# Recognition of a VapC family toxin by a helical minibinder

The starting design is an 85-residue minibinder that lays two helices against a type II toxin-antitoxin system VapC family toxin from the DPANN group. All structures and changes in binding described here come from computation, not experiment.

Target: MIGVDSDCIIDFLRGKKEAVAIIDRHKEHIVTTDINIFEIFMGIYLKKMINTKEEEAARLFFSSLQILEGTGWGIRAAQVLSTLIKQGKEIEQNDGMIASILTTNGCDGIITRNSNHFSRIPHLKVVAY

Starting design: NEDEDEEITEEELEELLRKIEEFRRNFKAFLNLIREGDDEEENEELYAVMRTFVKIAQNYLKRKFKGASKLISEAMAEIESKIDQ

In silico complex, binder last:
């Protein structure tokens, strides 16, 4: 299993060649999280005019792959995020939650455009494009 | 060479069918929006993306519902064929 971050999902839905290529390369094992769903639809619904094509593309994408669930990621996210805060290396809360959902489900890698979003998170291999 | 289709429970089958219908509904909705567009080059790029969605969905559903591999393959092929209609 390999996770896909929201930036990669956006690039893929817009047909960016690098995102299309790396998602296609990993299409056998690609997963994501409800936090990524939240981020994508927040971006869509915050626009003054909702792009219906973009909304339907996102609905199709998220109906095509496994959305990782389960219990225990909340405690793990709190442990990871609090440790980074105490070290002066704070990251976005959503990134910590995404990483913790992935790792508690046995996913040890994530595809992202911006490796610095996840580089501070233990036990998660970053696949940048 | 696998005999997976015979091991699915009634509850698993109901869940599988709901997921297939959700994907089919979203696939049809997006396909209709693409066809309303006038840019044939953009449309061909988007069709390629939709074929990738079908492959992702097929791989996911076959991992989750191992007893229904034939059903999943047939449903995904039928859905993908809509691009050519």
């Amino acid at each position: 299993m390999i996770g896909v971050d929201s930036d990669c999902i956006i690039d893929f839905l817009r047909g960016k060649k690098e995102a299309v290529a790396i998602i296609d390369r990993h299409k056998e094992h690609i997963v994501t999280t409800d936090i990524n769903i939240f981020e994508i639809f927040m971006g869509i619904y915050l626009k003054k005019m909702i792009n219906t094509k973009e909304e339907e593309a996102a609905r199709l994408f998220f109906s095509s792959l496994q959305i990782l669930e389960g219990t225990g990621w909340g405690i793990r996210a709190a442990q990871v995020l609090s440790t980074l805060i105490k070290q002066g290396k704070e990251i976005e809360q959503n990134d910590g939650m995404i990483a913790s959902i992935l790792t508690t489900n046995g996913c040890d890698g994530i595809i992202t455009r911006n490796s610095n979003h996840f580089s501070r998170i233990p036990h998660l291999k970053v696949v940048a494009y | 060479n696998e005999d997976e289709d015979e091991e699915i429970t009634e509850e698993e089958l109901e869940e599988l069918l709901r997921k297939i219908e959700e994907f089919r509904r979203n696939f049809k909705a997006f396909l209709n929006l693409i066809r309303e567009g006038d840019d044939e080059e953009e449309n061909e790029e988007l069709y390629a993306v939709m074929r990738t969605f079908v492959k992702i969905a097929q791989n996911y559903l076959k991992r989750k519902f191992k007893g229904a591999s034939k059903l999943i393959s047939e449903a995904m092929a039928e859905i993908e064929s809509k691009i050519d209609q």

The binder's first helix surrounds target L60 with F23, F27 and F30, while its N26 hydrogen-bonds to target S63 and the backbone of target R59. On the second helix, V49, T52 and F53 cover target F12, A57 lies against target S64, and I56, N59, Y60 and R63 reach target residues 27–30 and 64–66. Each mutant is built on and compared with the working design, the best so far. Substitutions always refer to the binder.

## 1. L33F, E45R, T52Q

With L33F, E45R and T52Q, the modelled interface deteriorates. Binder E45 had formed a salt bridge with target K17; arginine instead brings a positive charge near target K53, a plausible penalty. Binder F33 trades target E56 for K53, while binder Q52 stays on target F12.

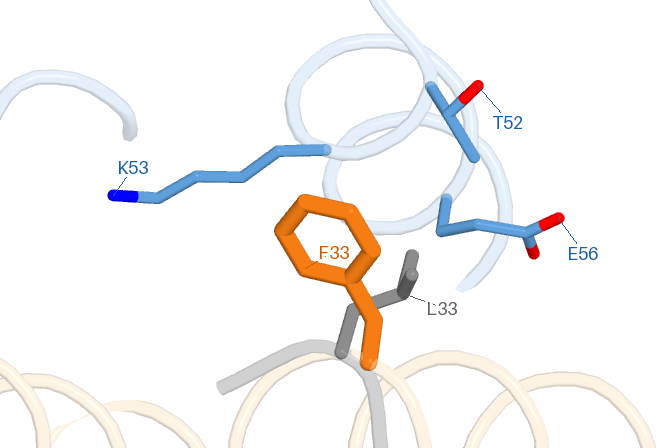
L33F beside target T52, K53 and E56, with the old side chain gray, the new one orange and target residues blue. Throughout, dashed lines are the polar contacts of just the one model drawn; the text goes by what most predictions agree on, which may be fewer bonds.

## 2. F27L, F30L, K55R

The mutant combining F27L, F30L and K55R underperforms badly in silico. Binder F30 had spanned target K53, E56, A57 and L60, but leucine reaches only A57. The other two positions keep their partners, so lost aromatic coverage is a likely cause.

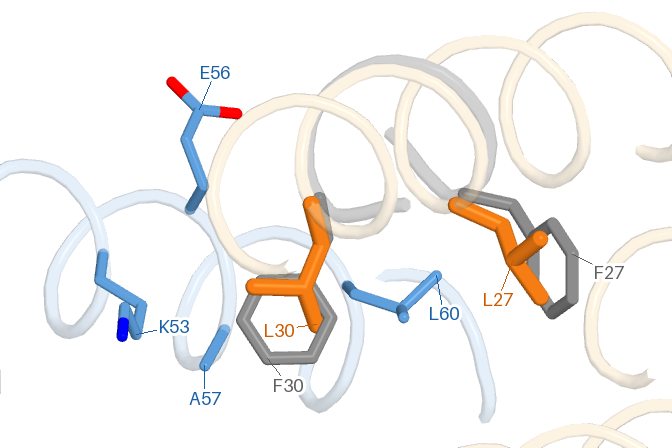
F30L and F27L with target K53, E56, A57 and L60.

## 3. F30W, T52R, R63Q

Together, F30W, T52R and R63Q are predicted to be deleterious. Each makes a new polar contact: tryptophan with the backbone of target K53, arginine with target D24, and glutamine with target H29. These may not repay the loss of binder R63's hydrogen bond to the target E28 backbone, or of packing on target K27.

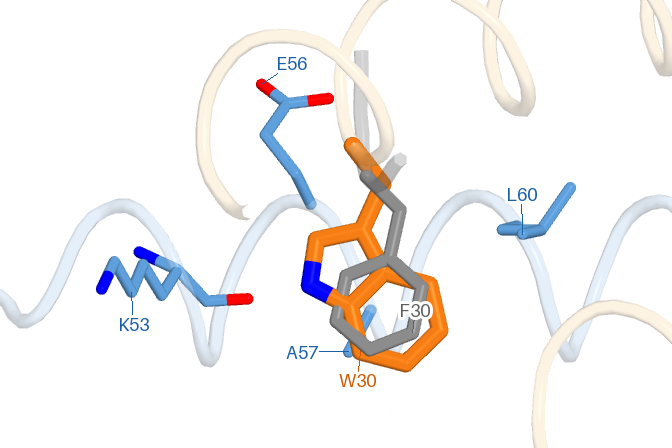
F30W with target K53, E56, A57 and L60.

## 4. F27I, T52F

F27I with T52F is far inferior by the score. Isoleucine still meets target L60, and binder F52 extends from target F12 to I23, D24 and K27. However, binder V49 loses target F12 and binder I56 loses target K27, suggesting that the new ring displaces its neighbours.

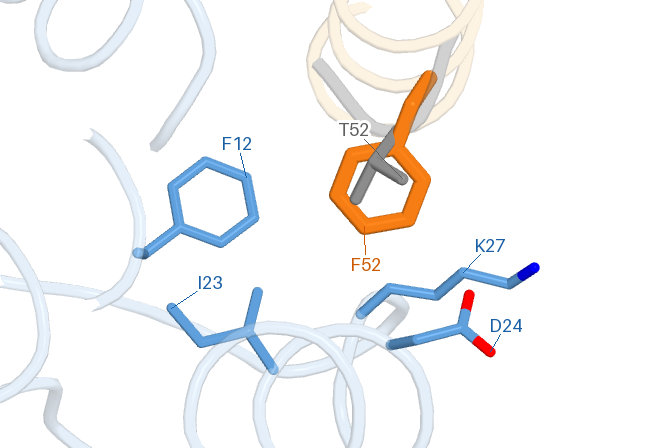
T52F with target F12, I23, D24 and K27.

## 5. F23N, E42Q

The modelled interface deteriorates sharply with F23N and E42Q. Binder F23 had covered target L60 and S64, whereas the small, polar asparagine only grazes S64. Binder N26 also loses its hold on target R59. A new hydrogen bond from binder Q42 to the target R14 backbone apparently cannot compensate.

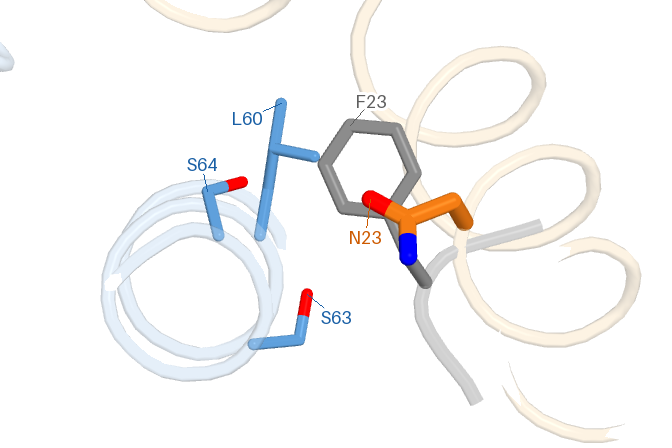
F23N with target L60, S63 and S64.

## 6. E22K, M50H, A57P

E22K, M50H and A57P together are predicted to be strongly deleterious. No reliable pose emerges to show what becomes of their contacts with target S63, L60 and S64, respectively. Proline is a suspect: it disrupts helices and lacks the amide hydrogen, and binder A57 had shared a backbone hydrogen bond with target S64.

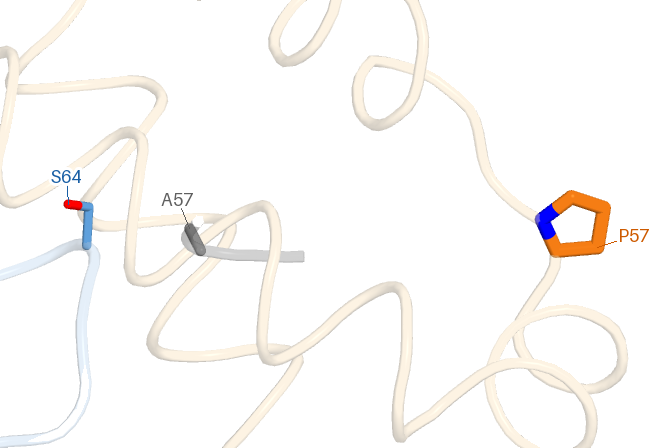
A57P near target S64, with the mutant laid onto the earlier design's pose.

## 7. Q58D, N59H

The mutant bearing Q58D and N59H outperforms the starting design in silico and becomes the working design. Binder H59 gives up asparagine's hydrogen bond to the target K27 backbone but rests against both target K27 and E28. Its flat ring may suit their long side chains. Binder position 58 makes no stable contact before or after, though an indirect contribution is possible.

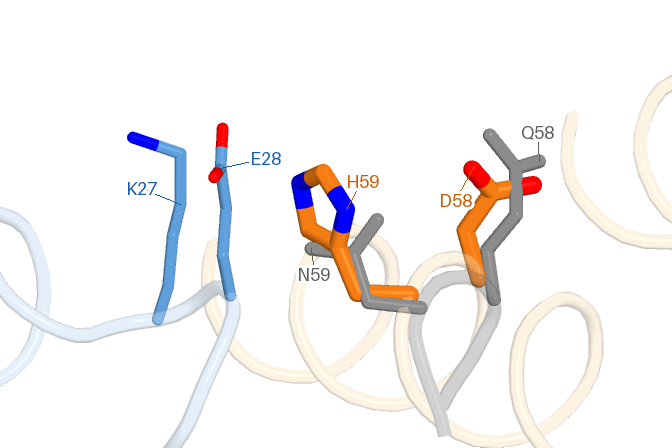
N59H and Q58D with target K27 and E28.

## 8. E45A, I56L

With E45A and I56L, the modelled interface deteriorates markedly. Binder position 45 is peripheral in both forms. Binder L56 keeps target K27 and S64 but exchanges I30 and L65 for I23 and F61, and several first-helix contacts disappear. Since leucine and isoleucine are isomers, shape may matter here as well as hydrophobicity.

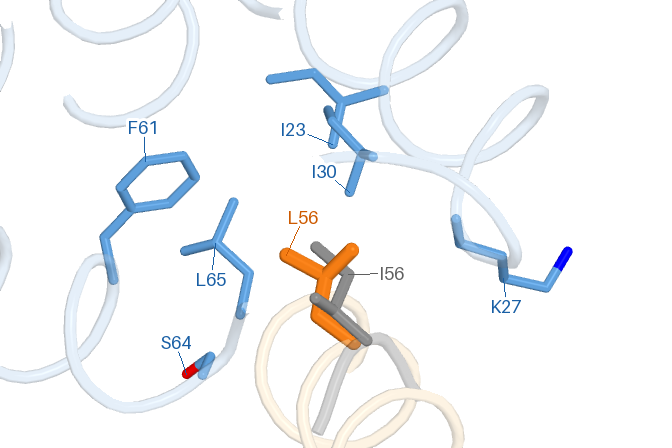
I56L with target I23, K27, I30, F61, S64 and L65.

## 9. E45Q, A57K

E45Q with A57K falls far below the working design by the score. The complex cannot be placed with confidence. Binder E45 had only brushed target K17, whereas binder A57 sat directly against target S64, where a long, charged lysine probably finds too little room.

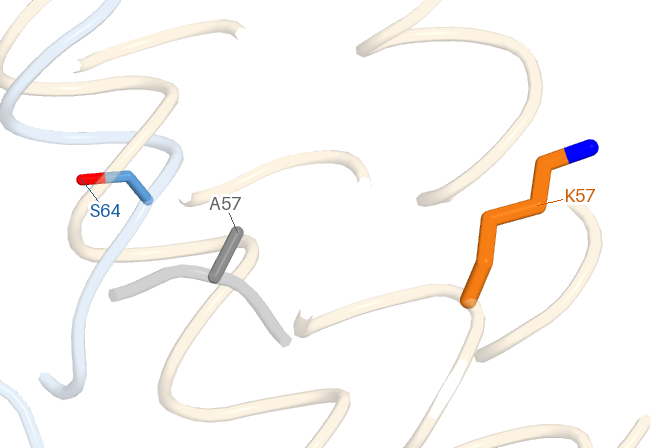
A57K near target S64, with the mutant superposed on the earlier design's pose.

## 10. F30G, H59L, Y60S

The combination of F30G, H59L and Y60S severely underperforms in silico, and its pose is uncertain. Three binder rings vanish at once: F30 from the patch around target L60, H59 from target K27 and E28, and Y60 from target L65 and Q66. Glycine may also destabilize the first helix.

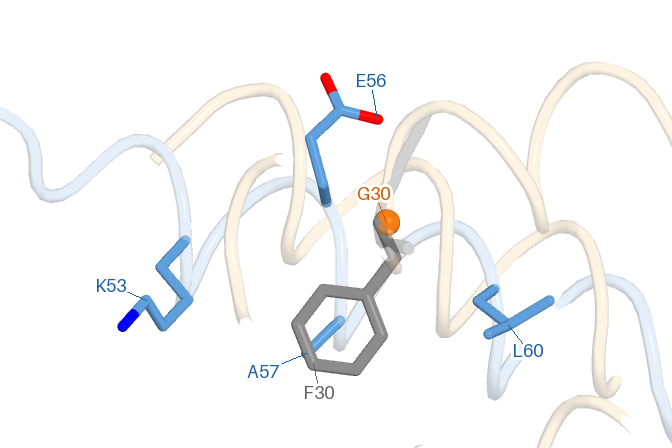
F30G with target K53, E56, A57 and L60, the mutant laid onto the earlier design's pose.

## 11. E12K, F53A, D84P

E12K, F53A and D84P are jointly predicted to be beneficial, and all three enter the working design. Binder F53 had touched target F12, L13, L60 and F61; alanine retains only L60. Meanwhile, binder F23 gains target S63 and binder T52 gains target D24, so removing bulk may let the helices settle better. Binder positions 12 and 84 have no stable target contact, but their share in the gain cannot be separated.

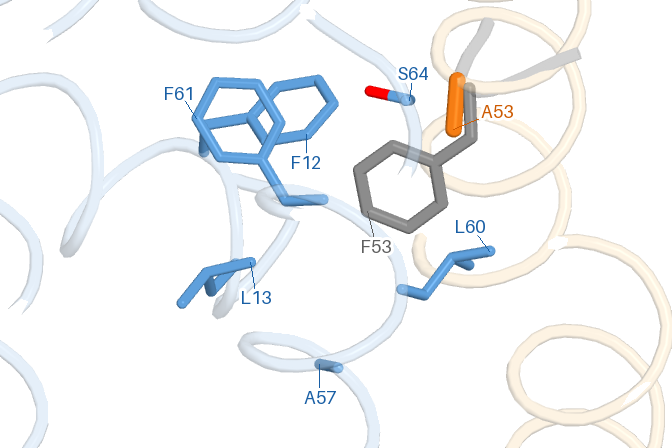
F53A with target F12, L13, A57, L60, F61 and S64.

## 12. L46Y, A48M, H59E

L46Y, A48M and H59E make the modelled interface deteriorate substantially. Binder E59 places a negative charge beside target E28, where repulsion is likely, and binder Y60 loses target L65. Binder Y46 turns glancing contacts into packing on target K53 and A57, while binder M48 loses alanine's light touch on target V20.

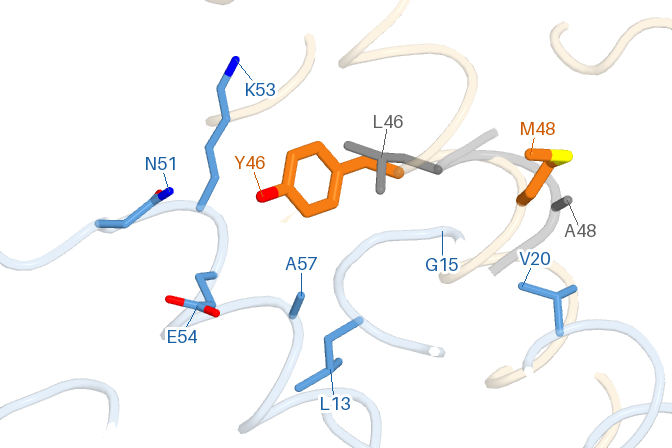
L46Y and A48M with target L13, G15, V20, N51, K53, E54 and A57.

## 13. F23S, V49L, Y60M

A strongly deleterious effect is predicted for F23S, V49L and Y60M. Serine abandons binder F23's contacts with target L60, S63 and S64, and binder N26 loses target R59, suggesting a loosened first helix. Methionine keeps target Q66 but swaps L65 for S64, and leucine adds target L13.

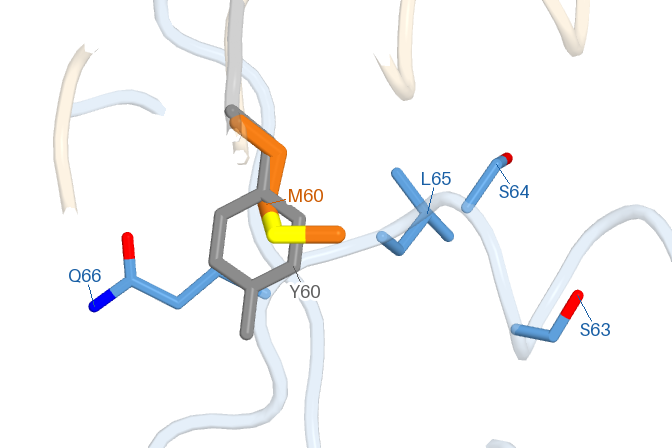
Y60M with target S63, S64, L65 and Q66.

## 14. F23Y, L33F, I56M

The mutant with F23Y, L33F and I56M is inferior by the score. All three keep their partners and add something: a hydrogen bond to target S64, packing on target K53, and packing on target F61, respectively. Elsewhere, binder A53 leaves target L60 and binder K55 loses a salt bridge to target D24, so the changes may disturb the surrounding fit.

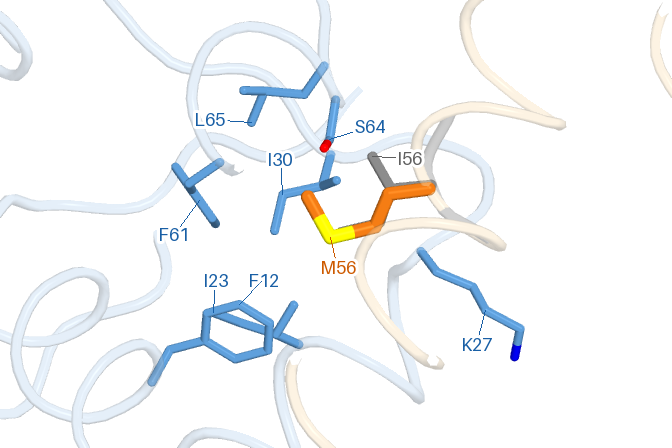
I56M with target F12, I23, K27, I30, F61, S64 and L65.

## 15. F23N, E45S

Paired with E45S, F23N underperforms in silico. Asparagine only skims target S63, where phenylalanine had covered target L60, S63 and S64. Binder S45 settles against target G15, but binder A53 and I56 lose target L60 and S64, respectively. Losing the ring again seems costly.

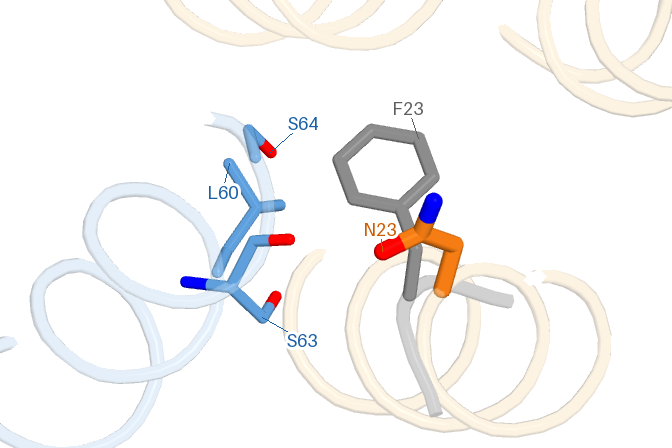
F23N with target L60, S63 and S64.

## 16. F27L, A53Y

The modelled interface deteriorates with F27L and A53Y. Binder L27 scarcely reaches target L60. Tyrosine restores a ring against target F12, L60 and F61 and adds S64, yet binder F23, F30 and T52 each lose a contact. Either weaker coverage of target L60 or renewed crowding could be responsible.

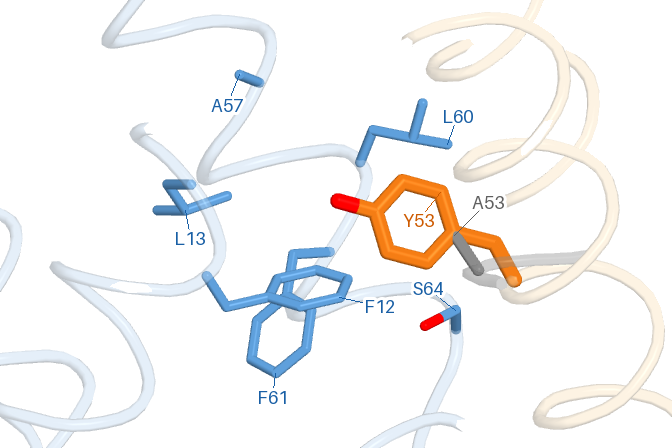
A53Y with target F12, L13, A57, L60, F61 and S64.

## 17. F23T, E42W, H59L

F23T, E42W and H59L yield a mutant that is greatly inferior by the score. The binder shifts, and none of the new residues holds a stable contact. The substitutions remove the ring on target L60, a salt bridge from binder E42 to target K53, and the packing on target K27 and E28, probably releasing several anchors together.

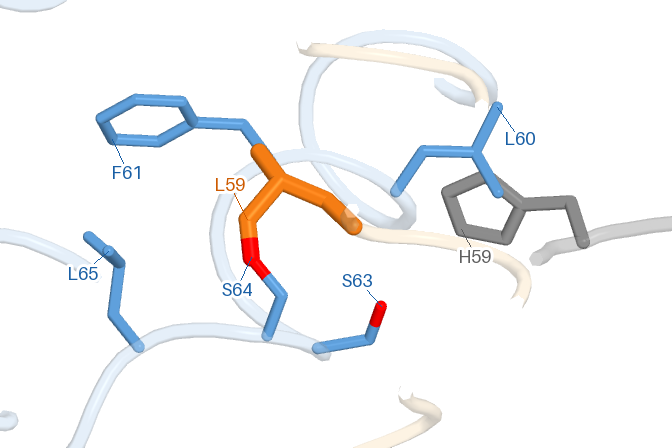
H59L with target L60, F61, S63, S64 and L65, the old binder laid onto the new pose.

## 18. L46F, A57E

L46F and A57E are predicted to be highly deleterious. Binder F46 remains marginal, near target L13 and K53. Glutamate still touches target S64, but the backbone hydrogen bond is gone, the pose moves and first-helix contacts with target S63 and R59 are lost. This fits a need for a small residue at binder position 57.

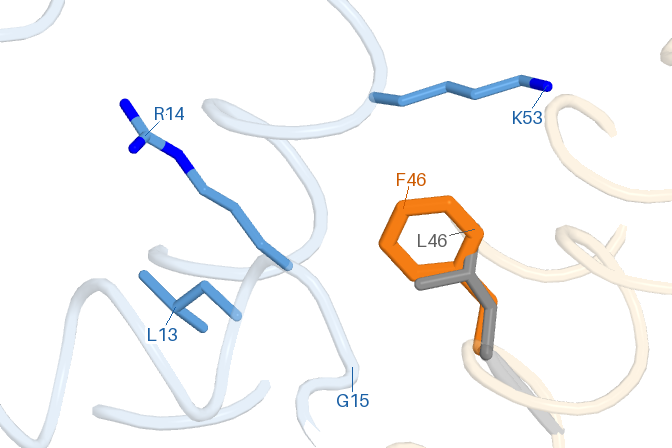
L46F with target L13, R14, G15 and K53.

## 19. L16A, Y60R

The mutant carrying L16A and Y60R underperforms in silico. Arginine keeps tyrosine's contacts with target L65 and Q66 and hydrogen-bonds to the target S63 backbone, but binder A57 loses its backbone bond to target S64, perhaps a poor exchange. Binder position 16 has no stable target contact, so any effect there is presumably indirect.

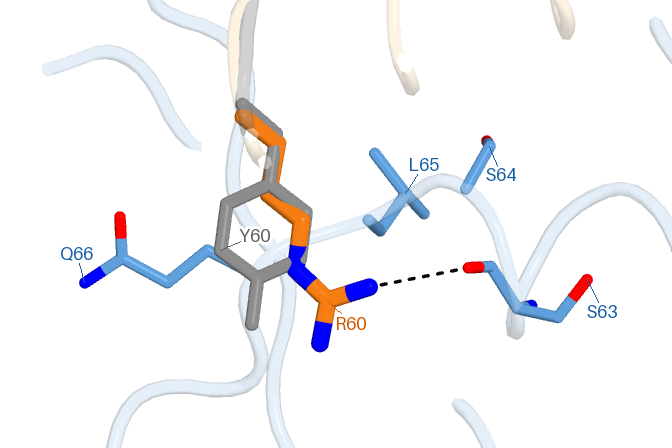
Y60R with target S63, S64, L65 and Q66.

## The final design and what the target favors

The best design is mutant 11, which carries E12K, F53A, Q58D, N59H and D84P. It has a confidently modelled interface and is far superior to the starting design by the score.

Final design: NEDEDEEITEEKLEELLRKIEEFRRNFKAFLNLIREGDDEEENEELYAVMRTAVKIADHYLKRKFKGASKLISEAMAEIESKIPQ

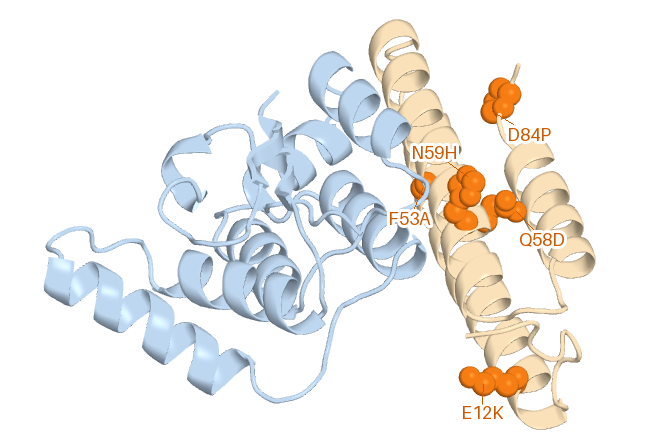
The final complex, with the target pale blue, the binder pale orange and side chains that differ from the start as orange spheres.

Every mutant combines substitutions, so preferences at single positions remain inferences. On the binder's first helix, the predictions favor phenylalanines at 23, 27 and 30 around target L60, with N26 supplying hydrogen bonds. On the second, they favor isoleucine at 56, alanine at 57 against target S64, histidine at 59 over target K27 and E28, and tyrosine at 60 on target L65 and Q66. Alanine at 53 and modestly sized residues at 49 and 52 accompany the best fit. At the edges, the favored design pairs binder E42 with target K53 and binder K55 with target D24.

The predictions disfavor shrinking the first helix's aromatic residues, putting proline or a long charged side chain at binder position 57, and bringing like charges near target E28 or K53. They also caution against adding bulk simply to gain contacts, which often comes with the loss of existing ones nearby.